Reshaping a nanobody against an archaeal putative metallopeptidase

The target is an archaeal protein containing a putative phage metallopeptidase domain.

Target sequence: MVKYVEAEDVCCLINVIVHFLHDNFKHIDLNRIKCFRSIGSKSYAYARIHGLPRIWIKALGIKPMYIVEVLSERYDPLNIEDKIQVLIHELLHIPYRFSGGLRPHGKYVNKKTIHKLYGLFVERGGLEFLLRDKHCI

Starting nanobody: QVQLQESGGGLVQPGGSLRLSCAASGSTGEIKSAGWYRQAPGKQREPVAISPNESMIVYAEPVKGRFTISRDNAQNKVYLQMNSLKPEDTAVYYCWLYLEDEGEGSWGQGTQVTVSS

Modelled complex:
């Protein structure tokens, strides 16, 4: 059975990523991002992003939100640079409307864009900052 | 256009305290993300404390436990309380704010902090 635990380290990284890449992620409401770690998943993915279907938003009377899930067996062994790129990838799935839906891979979600944004994050001092604060690591 | 005004810098002896303030004007949006950065002579500007949202704060290791970032969202102000100051904290301190409905974050002009006996 897959176990889910809150992942403060993941949310810490996401918050730092959005801070340094604020202009690329201005549509992201960090208060509506939740972060979890799954343990015992059989998936080969490093992470997943979960939107919230419109019918659930209506039924519960809540605003759209997202869950970023990292898969412990695949994500935890990654170095910090790869973890950042995995999380940038998941954030790219969030549409500008912050609707609870997800962008597919393609024009907006691809390896070239991930590498570009990662390079910008490093250029702006984000990687150096994270290496000096072990809490997100 | 958003304008940021820093204040509270000055000369202080080692072990002393200063409280920096940063006030935003020219915008009706609330603070989304905030940070304090510093630049010592001959060094690159480096982040000191960031507040990506109201519920999360991340400090650079050299200042952890000594510096505290805080916000007053009603007045669009951000503060940096600096305690137990050391000579290596000597730098120009810059506030950075990203306000709702702005395209980019804005930088203040900087305030000098000098820690010397």
């Amino acid at each position: 059975m897959v176990k889910y635990v809150e992942a403060e380290d993941v949310c810490c990284l996401i918050n730092v990523i959005v801070h340094f890449l604020h202009d690329n992620f201005k549509h992201i409401d960090l208060n509506r991002i939740k972060c979890f770690r799954s343990i015992g998943s059989k998936s080969y993915a490093y992470a997943r992003i979960h939107g919230l279907p419109r019918i659930w938003i209506k039924a519960l009377g809540i605003k759209p939100m997202y869950i970023v899930e990292v898969l412990s067996e695949r994500y935890d062994p990654l170095n910090i640079e790869d973890k950042i790129q995995v999380l940038i990838h998941e954030l790219l799935h969030i549409p500008y409307r912050f609707s609870g839906g997800l962008r597919p891979h393609g024009k907006y979600v691809n390896k070239k864009t991930i590498h570009k944004l990662y390079g910008l994050f490093v250029e702006r001092g984000g990687l150096e900052f994270l290496l000096r604060d072990k809490h997100c690591i | 256009q958003v304008q940021l005004q820093e204040s509270g810098g000055g000369l202080v002896q080692p072990g002393g305290s200063l409280r920096l303030s940063c006030a935003a004007s020219g915008s009706t949006g609330e603070i989304k993300s905030a940070g304090w950065y510093r630049q010592a002579p001959g060094k690159q500007r480096e982040p000191v404390a960031i507040s990506p949202n109201e519920s999360m704060i991340v400090y650079a290791e050299p200042v952890k436990g000594r510096f505290t970032i805080s916000r007053d969202n009603a007045q669009n102000k951000v503060y940096l309380q600096m305690n137990s100051l050391k000579p290596e904290d000597t730098a120009v301190y810059y506030c950075w704010l990203y306000l709702e409905d702005e395209g980019e974050g804005s930088w203040g002009q900087g305030t000098q902090v000098t820690v010397s006996s």

The starting nanobody sits against helices of the target. Its Ser33 and Tyr37 hydrogen-bond to the target's His19, while its CDR2 loop reaches Cys12, Asn15, Leu30 and Phe129. Its framework forms salt bridges with the target's Arg132 and Asp133, and CDR3 meets His22 and Lys26. Numbering runs sequentially along each chain, not by an antibody scheme, and every replacement is in the nanobody. All structures and binding effects here are predicted by computer, not measured in a laboratory.

1. Asn53, in CDR2, hydrogen-bonds to the target's Asn15 and rests against Leu30. Is N53Y a neutral change for binding? No, it is predicted to be highly detrimental. The mutant has no reliable bound arrangement, so its contacts are unknown, but a tyrosine ring may be too bulky here. The starting design stays.

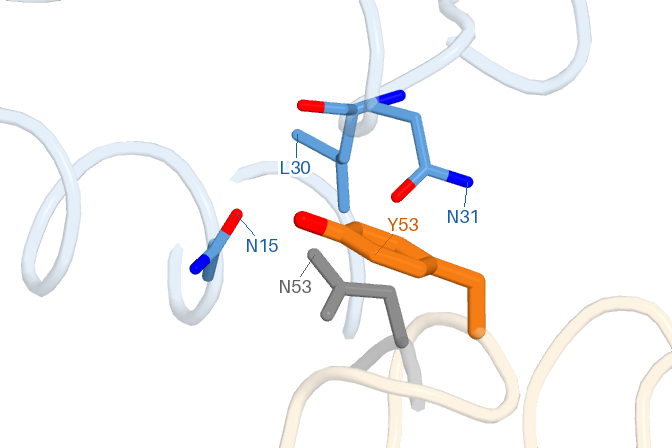
N53Y beside target Asn15, Leu30 and Asn31, with the old side chain gray, the new one orange and target residues blue. The close-ups each come from a single predicted structure, whose polar contacts are dashed; some don't hold up in repeat predictions, and the text doesn't count them.

2. Ser33, in CDR1, hydrogen-bonds to the target's His19. Is the S33N mutant better, worse or tied? Better, by prediction, and it becomes the running best. Asparagine keeps the bond and also lies against His19. That fuller fit apparently outweighs the loss of two hydrogen bonds, from the binder's Asn53 to Asn15 and from its Gly105 backbone to His22.

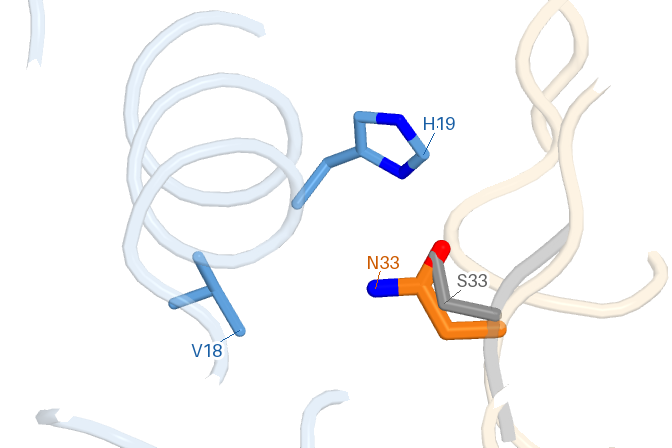
S33N with target Val18 and His19.

3. Glu104, in CDR3, has no lasting contact with the target. How would binding shift with E104S? It is expected to weaken, so the replacement is dropped. Serine only grazes the target's His22, and the binder's Ser55 gains a hydrogen bond to Asn31. These contacts do not explain the decline.

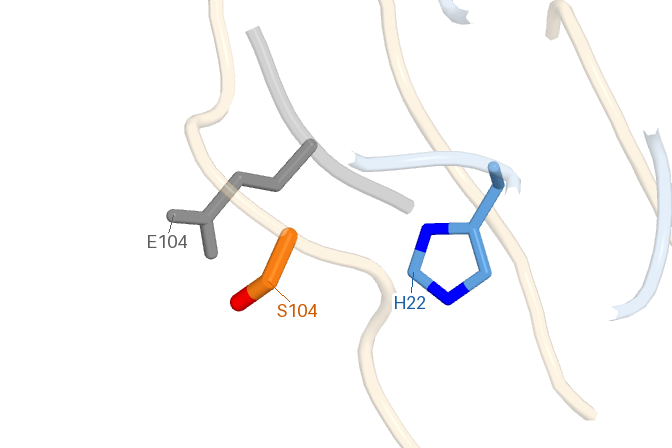
E104S with target His22.

4. Asn33 bonds to and leans on the target's His19, while Pro52, in CDR2, touches Asn15 and Leu30. Does N33K/P52L bring stronger binding than the running best? No, predicted binding falls sharply, and both are discarded. The mutant cannot be placed on the target with confidence. A long, charged lysine may suit His19 poorly, or the loop may need proline's rigidity; the pair does not tell us which.

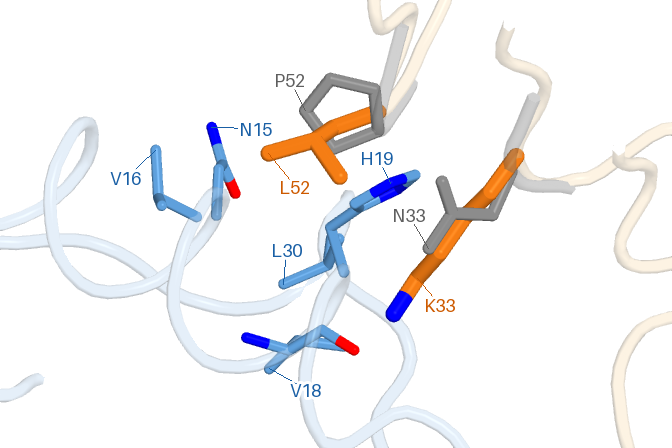
N33K/P52L overlaid on the earlier design's pose, with target Asn15, Val16, Val18, His19 and Leu30.

5. Val58, in CDR2, sits against the target's Phe129. Does V58L compromise recognition? No, modelled recognition improves, and the mutant becomes the running best. Leucine reaches Cys12 and His135 as well as Phe129, so its extra length probably fills this largely nonpolar patch better. Nearby, the binder's Asn53 regains its bond to Asn15, Met56 touches Cys12, and the Tyr59 backbone hydrogen-bonds to His135.

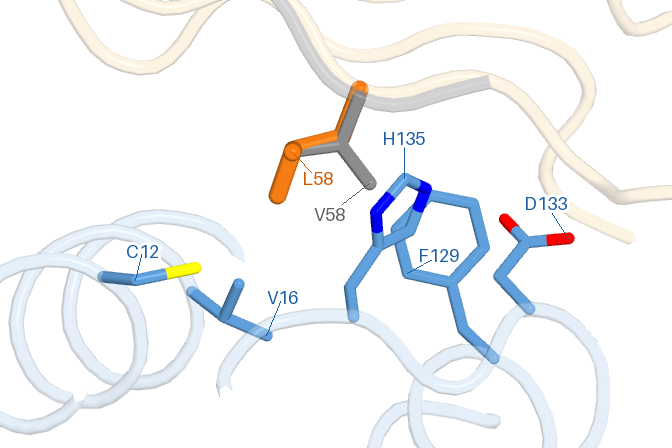
V58L with target Cys12, Val16, Phe129, Asp133 and His135.

6. Gly105, in CDR3, only brushes the target's His22. Does G105A raise binding? It doesn't; predicted binding is about flat, and glycine stays. Alanine nestles against His22 and forms a backbone hydrogen bond to it, a reminder that added contacts need not add up to a better design.

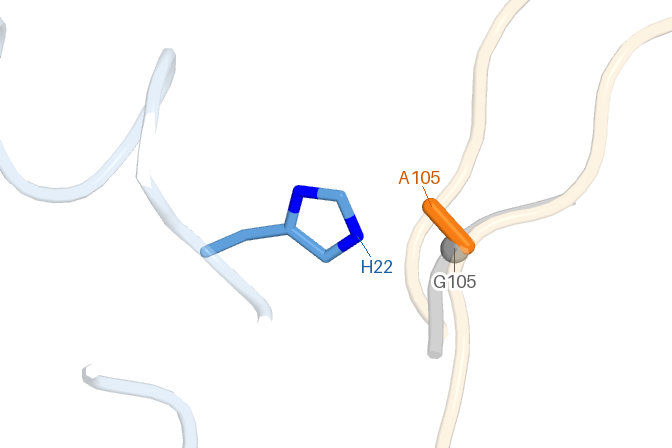
G105A with target His22.

7. Tyr59, in CDR2, hydrogen-bonds through its backbone to the target's His135, and Tyr98, in CDR3, skims Lys26. Is Y59P/Y98H a neutral change? Yes, it is computed to be roughly neutral, and neither replacement is kept. Pro59 loses the bond and only grazes Asp133 and His135. Meanwhile the binder's His98 settles against His22 and Lys26, and its Gly105 backbone bonds to His22. Loss and gain may cancel, or both may be minor.

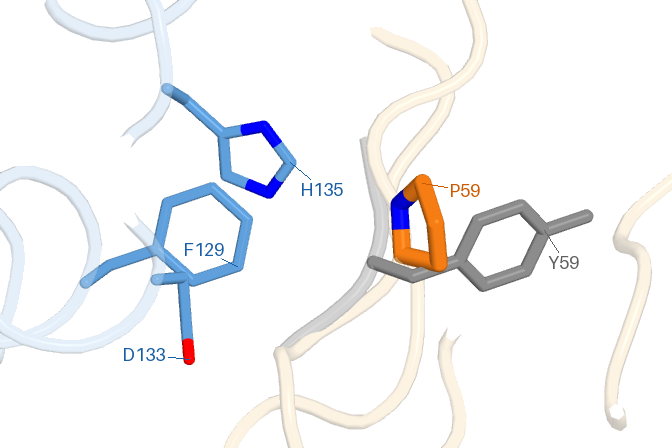
Y59P with target Phe129, Asp133 and His135.

8. Tyr98 still makes only glancing contact with the target's Lys26. Would you call Y98I better, worse or a tie? The prediction is worse, so tyrosine stays. Isoleucine touches His22, but two framework contacts vanish: Tyr37 with the target's Phe20, and Glu61 with its Arg132. Isoleucine's branching next to the backbone may nudge the nanobody's seating.

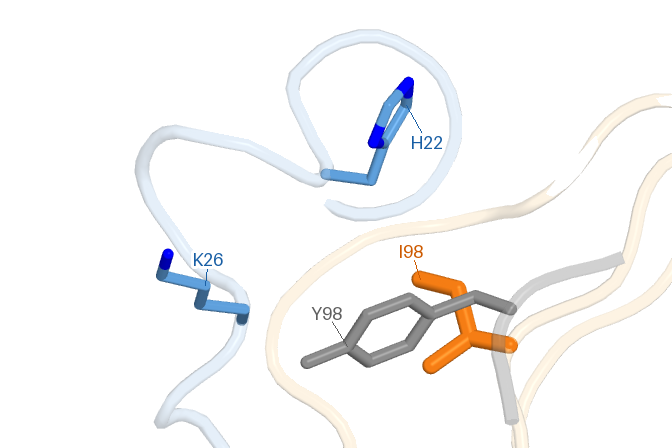
Y98I with target His22 and Lys26.

9. Ile50, in CDR2, lies between the target's His19 and Phe129. What happens to binding with I50L? It is predicted to weaken, and isoleucine is retained. Leucine keeps both contacts and adds Phe20, yet the binder's Tyr37 again parts from Phe20, and its Glu61 from Arg132. The two side chains are equal in size, so shape probably matters here.

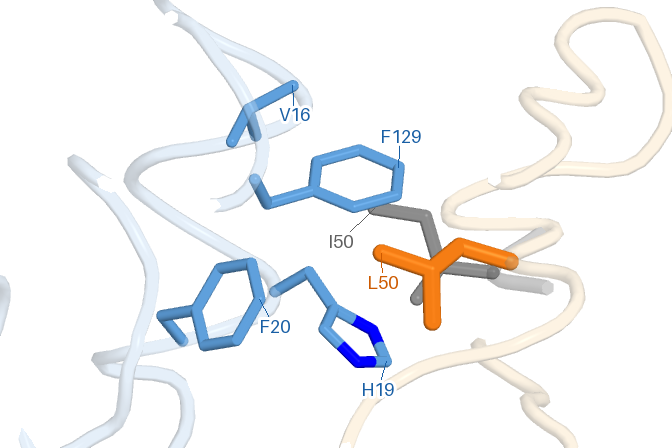
I50L with target Val16, His19, Phe20 and Phe129.

10. Gly35, in CDR1, lies just within reach of the target's His19. Does G35W give stronger binding than the running best? No, modelled binding is far weaker, and the mutant is set aside. No dependable pose emerges. With the binder's Asn33, Tyr37 and Ile50 already gathered around His19, there is probably no room for tryptophan.

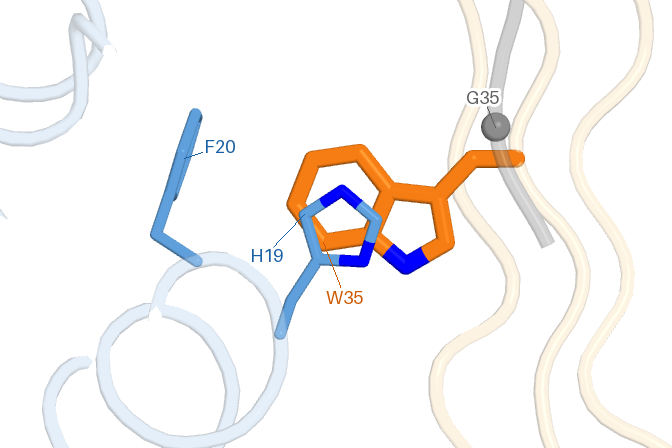
G35W with target His19 and Phe20.

11. Met56, in CDR2, covers the target's Cys12 and Asn15. Does M56F compromise recognition? No, recognition is predicted to improve, making this the running best. Phenylalanine touches the same residues, and its flat, rigid ring may cover the helix more snugly. The binder's Ile50 also reaches Val16, its Gly105 backbone bonds to His22, and its Glu61 no longer sits close to the like charge of Asp133.

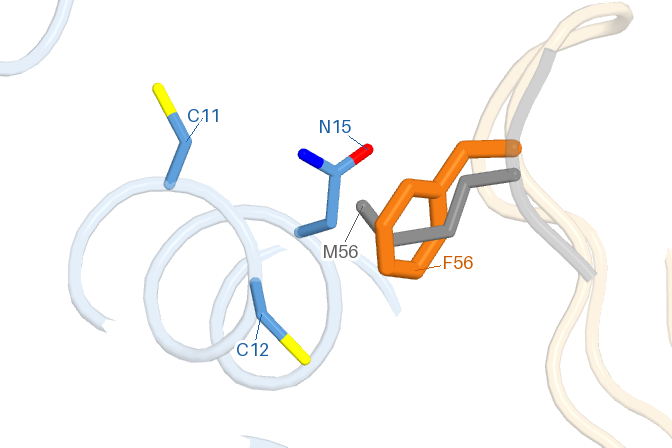
M56F with target Cys11, Cys12 and Asn15.

12. Lys32, in CDR1, lightly touches the target's Lys26, and Ile57, in CDR2, makes no consistent contact. Does K32W/I57T raise binding? It doesn't; it lowers predicted binding greatly, and both are dropped. Trp32 likewise only brushes Lys26, and Thr57 stays clear of the target. The contacts offer no explanation, and neither replacement can be singled out.

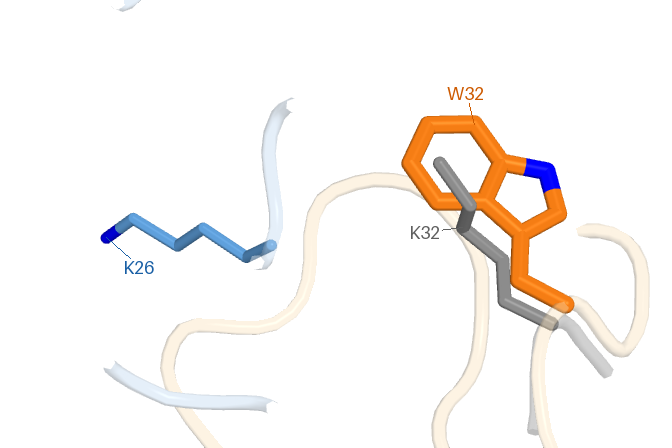
K32W with target Lys26.

13. Pro52 now rests on the target's Asn15 and His19, and Trp96, in CDR3, spans His19 and His22. Is P52T/W96H neutral for binding? No, it is computed to be detrimental and is not kept. Thr52 hydrogen-bonds to His19 and the Asn15 backbone and touches Leu30, but His96 loses steady contact with the target. Packing shifts elsewhere, and the binder's Asn33 and Tyr37 both lose their bonds to His19. Disrupting the grip on His19 is a plausible cause, though either replacement could be responsible.

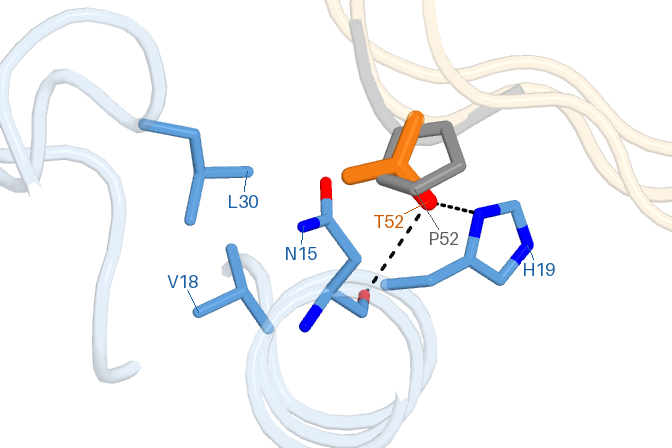
P52T with target Asn15, Val18, His19 and Leu30.

14. Asn53 bonds to the target's Asn15 and touches Leu30, while Tyr98 now lies against His22 and Lys26. Is N53V/Y98L better, worse or tied? It is predicted to be better, and both replacements enter the running best. Val53 gives up the hydrogen bond but keeps Leu30, which the binder's Pro52 now touches too, and Ser55 bonds to Asn31. Leu98 only skims His22 and Lys26, and the Gly105 backbone lets go of His22. Compact, nonpolar valine may suit Leu30 where bulky tyrosine did not, but the credit belongs to the pair.

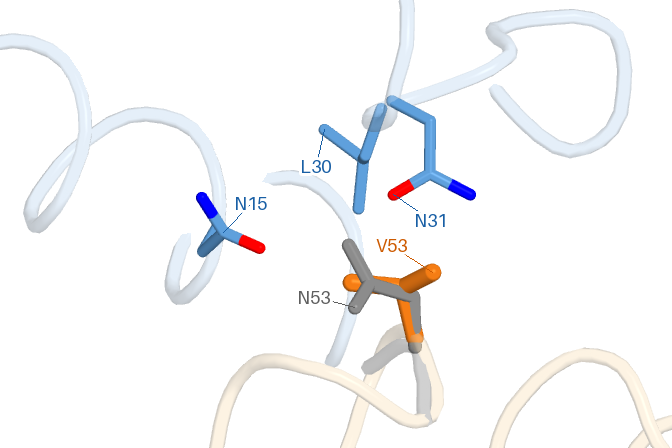
N53V with target Asn15, Leu30 and Asn31.

15. Val53 leans on the target's Leu30, and Phe56 on Cys12 and Asn15. How would V53K/F56T shift binding? It is expected to weaken severely, so the running best stands. No trustworthy placement is found for the mutant. Lysine would bring length and charge beside Leu30, and threonine would cover less of the helix; either might be enough.

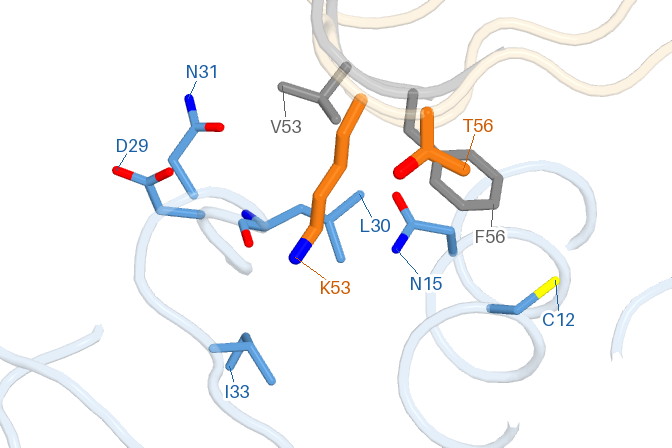
V53K/F56T overlaid on the earlier design's pose, with target Cys12, Asn15, Asp29, Leu30, Asn31 and Ile33.

16. Phe56 remains against the target's Cys12 and Asn15. Does F56L bind more strongly than the running best? No, predicted binding is much weaker, and phenylalanine stays. Leucine keeps Asn15 but misses Cys12. The binder's Ile50 also loses Val16, Pro52 loses Leu30, and Ser55 loses its bond to Asn31. Methionine and phenylalanine both reach Cys12, which suggests that this position needs length as well as nonpolar character.

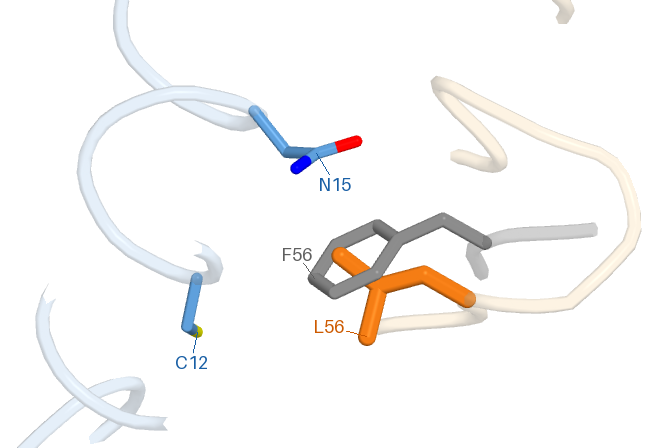
F56L with target Cys12 and Asn15.

The best design overall is mutant 14, carrying S33N/N53V/M56F/V58L/Y98L. It is predicted to bind far better than the starting nanobody, with a confidently modelled interface.

Final nanobody: QVQLQESGGGLVQPGGSLRLSCAASGSTGEIKNAGWYRQAPGKQREPVAISPVESFILYAEPVKGRFTISRDNAQNKVYLQMNSLKPEDTAVYYCWLLLEDEGEGSWGQGTQVTVSS

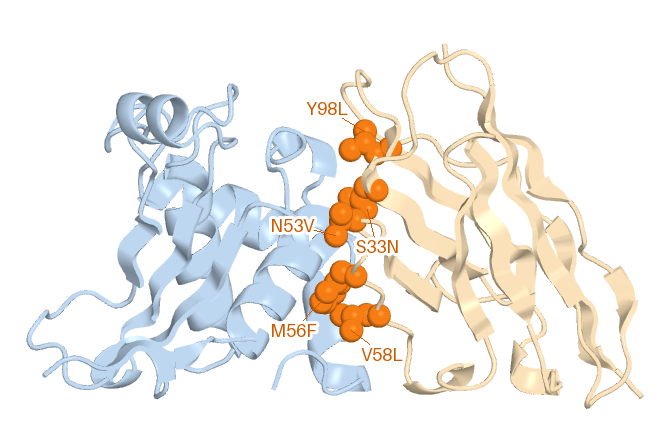
The whole final complex, with the target pale blue, the binder pale orange and side chains that differ from the start as orange spheres.

The predictions favor a binder that surrounds the target's His19, with hydrogen bonds from Asn33 and Tyr37 and close packing from Ile50, Pro52 and Trp96. Beside this center, they favor well-fitted nonpolar side chains in CDR2: phenylalanine at 56 over the target's Cys12 and Asn15, leucine at 58 against Phe129 and His135, and isoleucine rather than leucine at 50. Valine at 53, facing Leu30, is favored in company with leucine at 98. The framework completes the modelled interface, with Pro47 against the target's Phe20 and Phe129, and Glu46 paired with Arg132.

The predictions disfavor bulky rings at binder positions 35 and 53, a shorter side chain at 56, isoleucine at 98 and serine at 104. The pairs N33K/P52L, K32W/I57T, P52T/W96H and V53K/F56T also fare poorly, though their individual effects are unresolved. Extra contact with the target's His22 brings no predicted gain by itself; what these models reward is a good fit around His19 and along CDR2.